Side-chain replacements in a minibinder for an archaeal RNA-processing protein

The target is an RNA-processing protein from Archaea.

Target sequence: MKQNTDHPLGKAEDGKAEEHSETGQPLQPLQQPHPSRQSQSQDELQYSYELKIPKERIAVLIGKEGVVKADIETSTNSKLNIDSEEGDVIITGTDTIGMFSARDVVRAIGRGVNPDIALRLLKPDYCVEIINLKEHLGDASIKKLMRLKGRIIGAEGKARRTIEELTESSICVYGKTITMIGEIQNVSVARRAVESLLAGSPHASVYSWLEKNKRTMKERKVQQSLGL

Starting binder sequence: MSKEEFKNYLGLMMFDVKKKFGPDGLLQFLYFVDERIGEIKNKEDLEAVHNEFNAKFENGEIDDLTLEQQEQAARVFTSEKQ

Structure prediction before any mutation:
């Protein structure tokens, strides 16, 4: 198992490696958990949530010696039943707030996010947003898809890193999705920046707006620390 | 309603609200519930608050949260203390 080494674009485990295998199953629509048929009484109601992730991401979800799976289960009071052949993940438990977090972590890993970053979603201030590029493509052409991904990544990954730095978020381009993880306010800003680039806004305009937003947020923090 | 029942109904509503309104809307919802926490005695009260939030959000009647309110909303309904 090898993975460290010279990162071609820093941590560009996304996007770039996908030229051949494109994979990734489409992003599934969000759904709600439903009561389990195995519930024995109303006081022991158990919920179930099923999703698929690309089967090549299952090993990452489990982690070496199952450590990632165990961390998710312990932190969220849930169970993950994983079918590695089909990429099926069934989350069960009696704690729907924990299951909310578990679903987010599993989805993020399925969209190419490294477990270190995805596990931050177990923190109460962190969230994930996933943009499905298919919604921007209509009848997708591979050329348009590659162009949109190229706008977000930028030459040698510079556009992505600039957005990550200005918003203090993590961005992963994988298959037909762009995933953003970070503290909630930061992810909201990062999503707006990404949507603007996908809509064709010039990079310089987006960066200027992000710089202004960062300065405004810094000024608000000073005011709050002074009791204003 | 028990503390555990409250959390489980709230968790289901969090799925719904995030799907409909994104993470900003989810924070606004959590704050909205927190402001009314003393008036929520049972499942029906919580459902009414959820429905009122959805209607007001769709009508543009939900205010943006300050940074302090956002931090409060994120912590109030998790395992962080009161």
């Amino acid at each position: 198992m090898k993975q460290n080494t010279d990162h071609p674009l820093g941590k560009a485990e996304d996007g770039k490696a996908e030229e051949h295998s494109e994979t990734g199953q489409p992003l599934q629509p969000l759904q709600q958990p439903h009561p389990s048929r195995q519930s024995q009484s109303q006081d022991e109601l158990q919920y179930s949530y099923e999703l698929k992730i690309p089967k090549e991401r299952i090993a990452v979800l489990i982690g070496k010696e199952g450590v990632v799976k165990a961390d998710i289960e312990t932190s969220t009071n849930s169970k993950l039943n994983i079918d590695s052949e089909e990429g099926d993940v069934i989350i069960t438990g009696t704690d729907t707030i924990g299951m909310f977090s578990a679903r987010d972590v599993v989805r993020a890993i399925g969209r190419g996010v490294n477990p270190d970053i995805a596990l931050r979603l177990l923190k109460p201030d962190y969230c994930v947003e996933i943009i499905n590029l298919k919604e921007h493509l209509g009848d997708a052409s591979i050329k348009k898809l590659m162009r949109l991904k190229g706008r977000i990544i930028g030459a040698e990954g510079k556009a992505r890193r600039t957005i990550e730095e200005l918003t203090e978020s993590s961005i992963c381009v994988y298959g037909k999705t762009i995933t953003m993880i970070g503290e909630i306010q930061n992810v909201s800003v990062a999503r707006r920046a990404v949507e603007s680039l996908l809509a064709g806004s010039p990079h310089a305009s987006v960066y200027s707006w992000l710089e202004k937003n960062k300065r405004t947020m810094k000024e608000r923090k000073v005011q709050q620390s002074l009791g204003l | 309603m028990s503390k555990e029942e409250f959390k489980n109904y709230l968790g289901l509503m969090m799925f719904d609200v995030k799907k409909k309104f994104g993470p900003d809307g989810l924070l606004q919802f959590l704050y909205f519930v927190d402001e009314r926490i003393g008036e929520i005695k049972n499942k029906e009260d919580l459902e009414a608050v959820h429905n009122e939030f959805n209607a007001k959000f769709e009508n543009g009647e939900i205010d943006d949260l300050t940074l302090e309110q956002q931090e409060q909303a994120a912590r109030v309904f998790t395992s962080e203390k009161q």

However plausible they seem, all the structures and binding effects here are computed rather than measured.

Q: Is complex formation favoured or disfavoured by p.Lys7Val, in the binder's first helix?

A: Strongly disfavoured, in the prediction. Lys7 rests against target Ile97, whereas the valine candidate cannot be placed reliably. A short, branched side chain may lack the necessary reach. The start remains the running best.

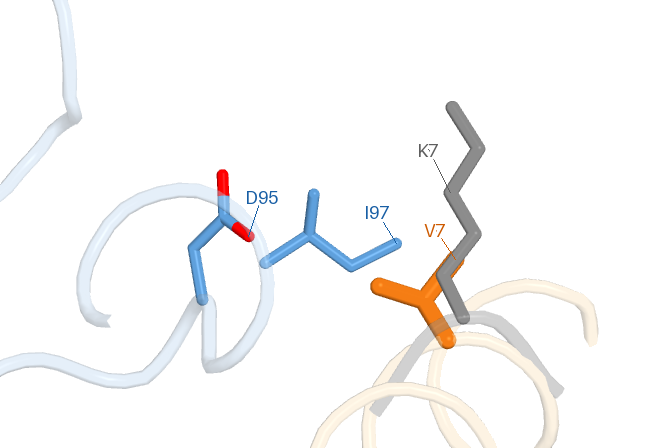
The p.Lys7Val site with target Asp95 and Ile97, showing the old side chain in gray, the new in orange and target residues in blue. Each close-up shows one of several predicted models, with close polar atoms joined by dashes; the text follows the consensus of the predictions, so the two can differ.

Q: Does p.Glu80Leu, in helix 4, strengthen or weaken the complex?

A: It greatly strengthens the modelled complex and is carried forward. Glu80 has no lasting contact, while leucine grazes target Ile97, which may prefer an uncharged neighbour. The binder also shifts, giving up some packing but gaining polar links from its Asn8 to target Thr96 and from its Glu71 to target Arg220 and Gln224.

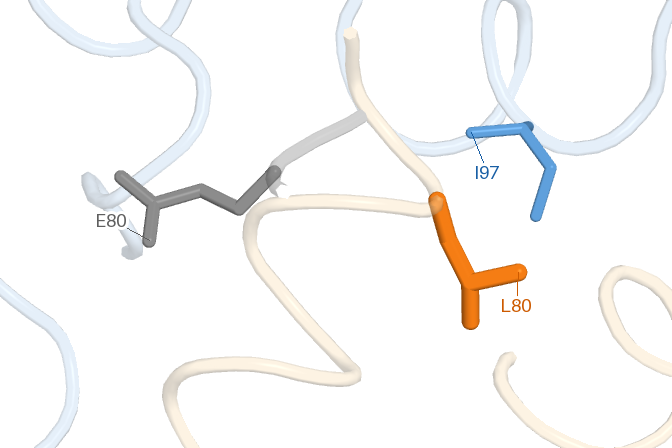
The p.Glu80Leu site with target Ile97.

Q: Is p.Phe21His, in helix 1, worth pursuing for binding?

A: Not for predicted binding, which is about the same. Neither ring engages the target steadily, and Phe21 stays.

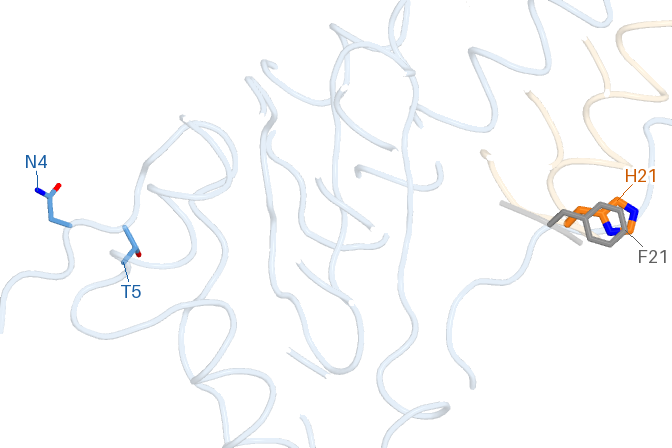
The p.Phe21His site with target Asn4 and Thr5.

Q: Does p.Phe21Tyr help or hurt?

A: Neither, as computed. The added hydroxyl finds no regular partner on the target, and the running best stands.

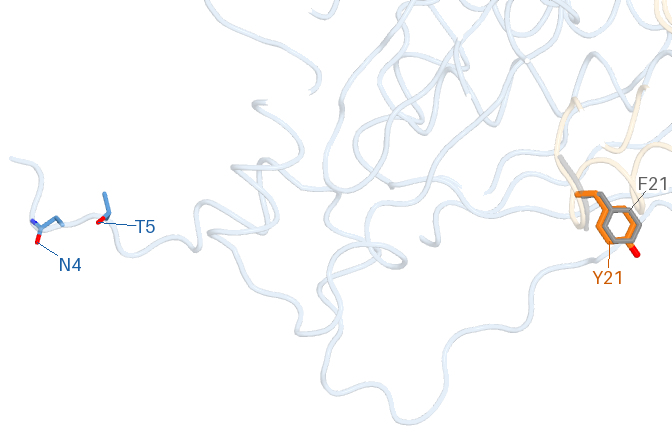
The p.Phe21Tyr site with target Asn4 and Thr5.

Q: How would binding shift if helix 4 took on p.Leu80Arg?

A: It is predicted to weaken sharply, so Leu80 stays. Arginine lies against target Ile97, but the binder moves and its Glu71 loses the hydrogen bond to target Gln224. Both charges fare far worse than leucine, suggesting that this spot suits a nonpolar residue.

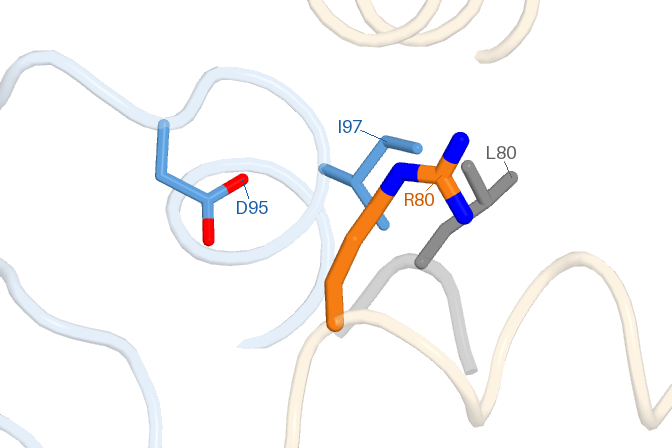
The p.Leu80Arg site with target Asp95 and Ile97.

Q: Up, down or flat: how does p.Lys19Asn in helix 1, with p.Lys81Tyr in helix 4, affect binding?

A: Down, by prediction, and neither is kept. In a shifted pose, Asn19 gains hydrogen bonds that Lys19 lacks, to target Gln31, Gln32 and Arg103. Tyr81 bonds to target Ser101 but gives up lysine's bonds to the target backbone at Leu121, Lys123 and Tyr126. The ring may fit poorly there, though the two effects cannot be separated.

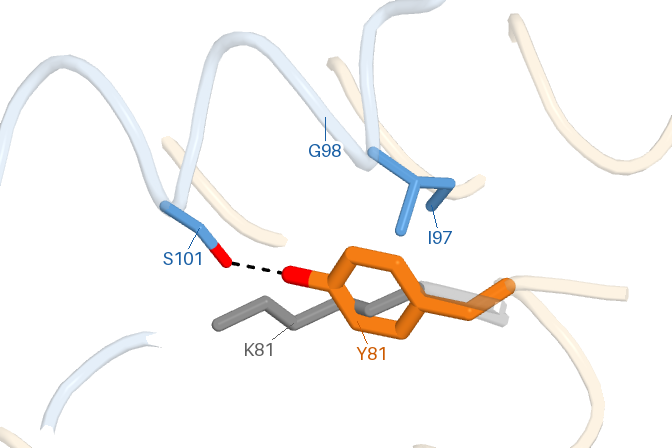
The p.Lys81Tyr site with target Ile97, Gly98 and Ser101.

Q: Is complex formation favoured or disfavoured by p.Thr78Tyr with p.Lys81Trp, both in helix 4?

A: Heavily disfavoured in the model, so both are dropped. Tyr78 keeps threonine's contacts with target Pro124 and Asp125. Trp81 still meets target Ile97 and Pro124, but without lysine's hydrogen bonds. Two large rings may crowd this target loop, although neither is tested alone.

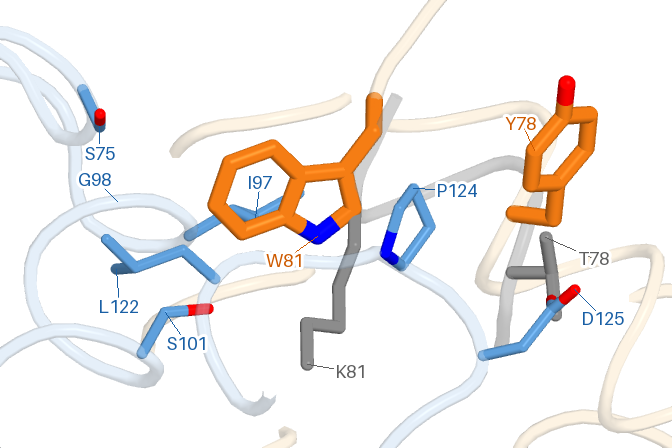
The p.Thr78Tyr and p.Lys81Trp sites with target Ile97, Ser101, Pro124 and Asp125.

Q: Does p.Met14Val in helix 1, with p.Thr78Ser in helix 4, strengthen or weaken the complex?

A: It is expected to do neither, and the running best holds. Val14 retains methionine's contact with target Phe100 but loses Ile97, while Ser78 trades packing against target Asp125 for a hydrogen bond. Binder Lys18 gains a salt bridge to target Glu129, so gains and losses may cancel.

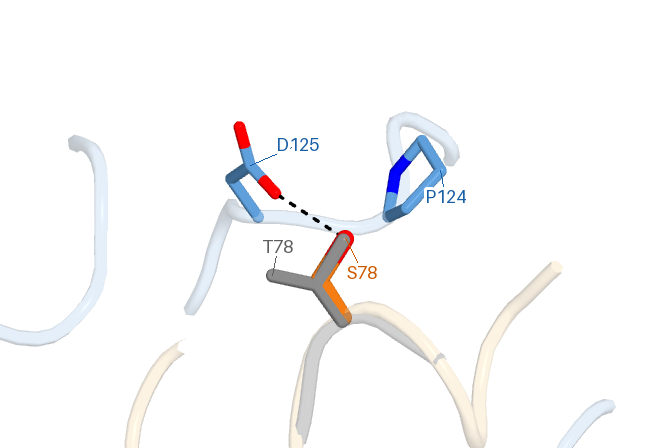
The p.Thr78Ser site with target Pro124 and Asp125.

Q: Is p.Leu12Tyr, in helix 1, worth pursuing for binding?

A: No, it is predicted to bind worse. Leu12 sits against target Tyr47 and Thr96; tyrosine keeps Tyr47 but leaves Thr96 for Gln32 and Pro33. Binder Asn8 also stops packing against that threonine. Leucine seems the better fit and stays.

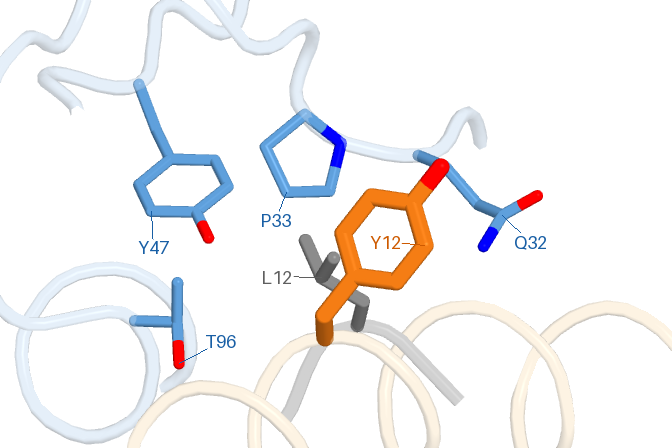
The p.Leu12Tyr site with target Gln32, Pro33, Tyr47 and Thr96.

Q: Does p.Leu12Lys in helix 1, with p.Leu67Ile in helix 4, help or hurt?

A: It hurts predicted binding, so both leucines remain. Lys12 still touches target Tyr47 and Thr96, and Ile67 still touches target Arg220, so the contacts do not explain the loss or show which replacement causes it.

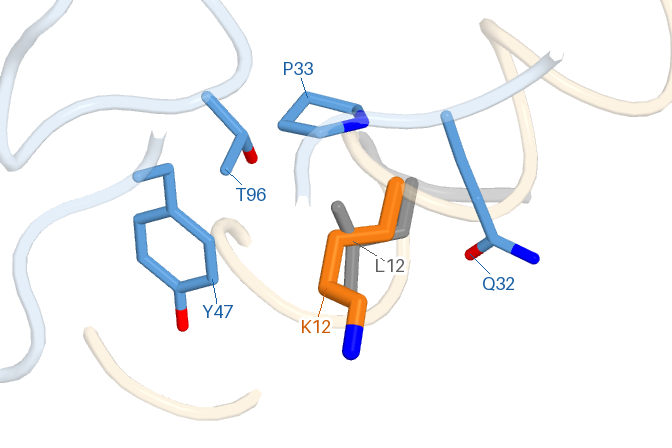
The p.Leu12Lys site with target Gln32, Pro33, Tyr47 and Thr96.

Q: How would binding shift if helix 1 took on p.Lys20Arg?

A: It is not expected to shift. The charge is conserved and neither side chain holds on to the target. Lys20 stays.

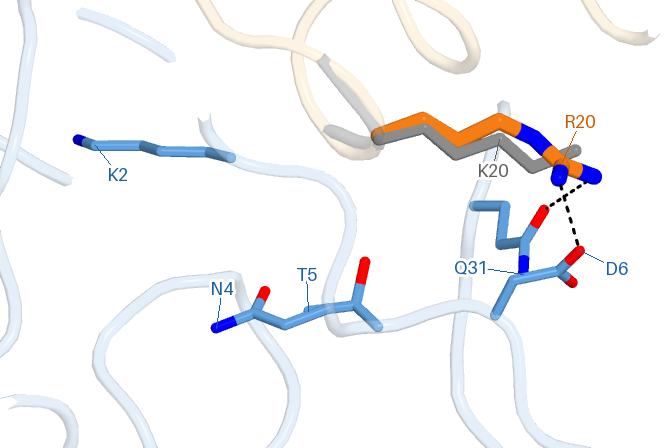
The p.Lys20Arg site with target Lys2, Asn4, Thr5, Asp6 and Gln31.

Q: Up, down or flat: how does p.Gln82Met, at the binder's C-terminus, affect binding?

A: Flat, as modelled. Both side chains lean on target Pro124, apparently with no need for a polar tip. Gln82 is retained.

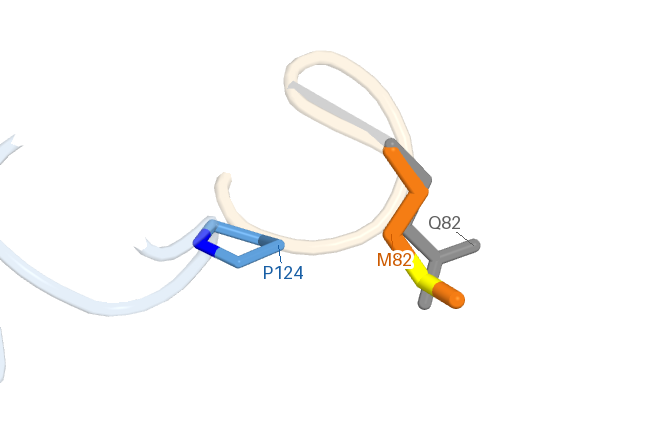
The p.Gln82Met site with target Pro124.

Q: Is complex formation favoured or disfavoured by p.Phe21Tyr in helix 1, with p.Glu71Leu in helix 4?

A: Disfavoured, by prediction, and the pair is set aside. Leu71 still touches target Arg220 but cannot make glutamate's salt bridge to it or the hydrogen bond to target Gln224. Since p.Phe21Tyr alone is neutral, those lost links are the likely cause, despite new contacts elsewhere with target Gln42.

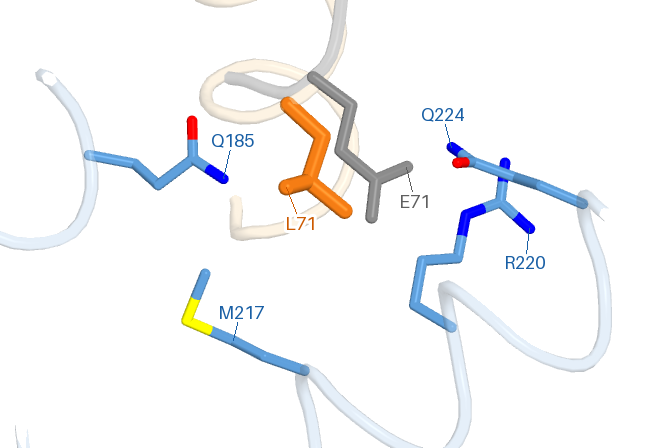
The p.Glu71Leu site with target Gln185, Met217, Arg220 and Gln224.

Q: Does p.Gly11Pro with p.Met13Lys, both in helix 1, strengthen or weaken the complex?

A: It severely weakens the computed complex, and neither is kept. Pro11 presses on target Thr96 and Ile97, which glycine only brushes, while binder Asn8 and Met14 lose packing there. Lys13, unlike methionine, just reaches target Gln32. Proline may distort the helix, but its effect is not isolated.

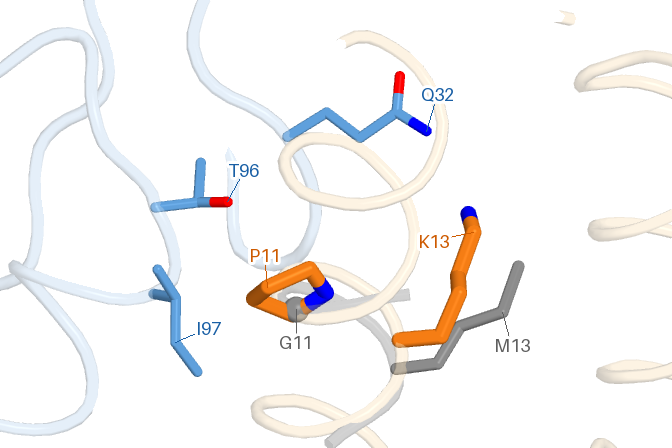
The p.Gly11Pro and p.Met13Lys sites with target Gln32, Thr96 and Ile97.

Q: Is p.Lys81Arg, in helix 4, worth pursuing for binding?

A: Not for binding, which is predicted to be about the same. Arginine preserves lysine's contacts and adds hydrogen bonds to target Ser101 and the Pro124 backbone, while binder Thr78 loses touch with target Asp125. The extra bonds bring no evident gain, and Lys81 stays.

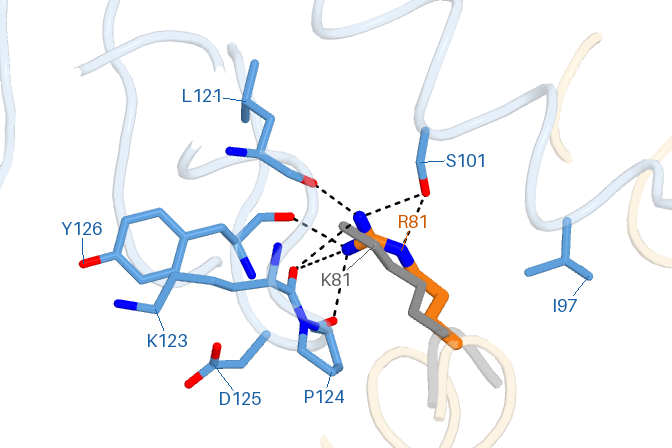
The p.Lys81Arg site with target Ile97, Ser101, Leu121, Lys123, Pro124 and Tyr126.

Q: Does p.Lys19Asp, in helix 1, help or hurt?

A: It helps predicted binding and joins Leu80 in the running best. Lys19 has no stable partner, whereas aspartate forms salt bridges with target Arg103 and Arg107. Reversing the charge probably makes this position complementary to that basic patch.

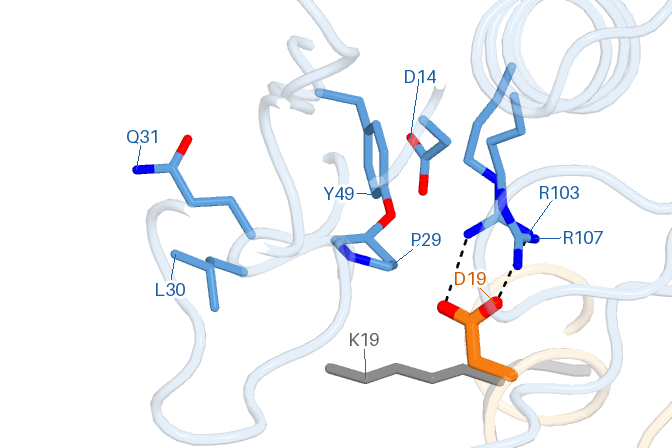
The p.Lys19Asp site with target Leu30, Gln31, Tyr49, Arg103 and Arg107.

Q: How would binding shift if helix 2 took on p.Pro23Val and p.Asp24Gln?

A: It is expected to strengthen, and both are carried forward. Pro23 touches target Glu129 and Arg191; Val23 touches Glu129 and Ile184 and adds a backbone hydrogen bond to Glu129, plausibly through the amide hydrogen that proline lacks. Gln24 keeps aspartate's bond to target Ser188 but loses its salt bridge to Arg192. Neither replacement can take sole credit.

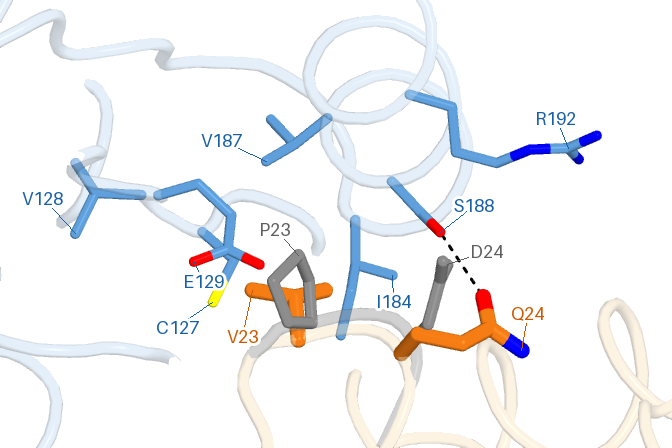
The p.Pro23Val and p.Asp24Gln sites with target Glu129, Ile184, Ser188 and Arg192.

Q: Up, down or flat: how does p.Glu71Asp with p.Lys81Asp, both in helix 4, affect binding?

A: Flat, in the prediction, so neither is adopted. Asp71 keeps the polar links to target Arg220 and Gln224 and adds one to Gln185. Asp81 loses all of lysine's hydrogen bonds and touches only target Pro124. Either those bonds matter less than they appear to, or Asp71 compensates.

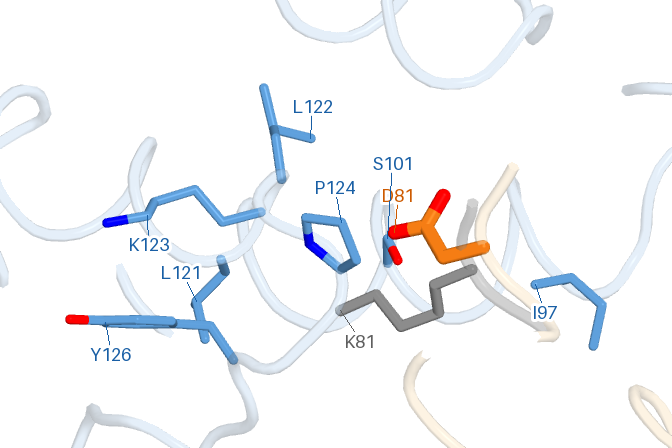
The p.Lys81Asp site with target Ile97, Ser101, Leu121, Lys123, Pro124 and Tyr126.

The best candidate overall carries p.Lys19Asp, p.Pro23Val, p.Asp24Gln and p.Glu80Leu. It has a confidently modelled interface and is predicted to bind far better than the start.

Final binder sequence: MSKEEFKNYLGLMMFDVKDKFGVQGLLQFLYFVDERIGEIKNKEDLEAVHNEFNAKFENGEIDDLTLEQQEQAARVFTSLKQ

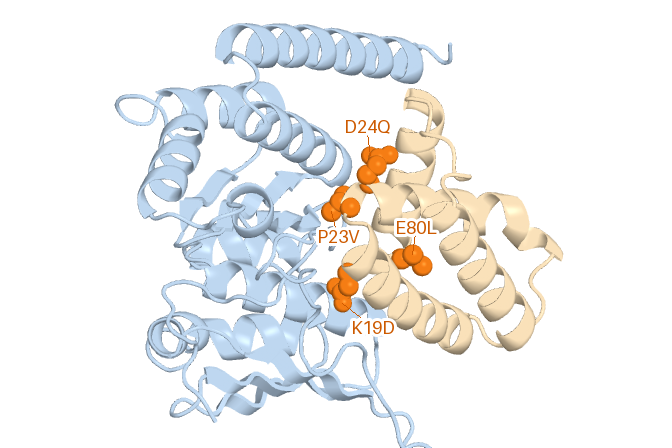
The whole final complex, with the target pale blue, the binder pale orange and side chains that differ from the start as orange spheres.

The predictions favour a binder whose first helix fits closely over target Thr96, Ile97 and Phe100, using Lys7, Asn8, Leu12, Met14 and Phe15. Complementary charges border this patch: binder Lys18 meets target Asp104, and an acid at binder position 19 meets target Arg103. In helix 2, they favour Val23 and Gln24 as a pair, facing target Glu129, Ile184 and Ser188. In helix 4, they favour an acid at position 71 for target Arg220, and a nonpolar residue at 80 beside target Ile97.

The changes to avoid, on these predictions, are valine at binder position 7, tyrosine at 12, leucine at 71 and either charge at 80. Proline at 11 and large rings at 78 and 81 are also suspect, though tested only alongside other replacements. Positions 20, 21 and 82 tolerate the replacements tried but gain nothing from them.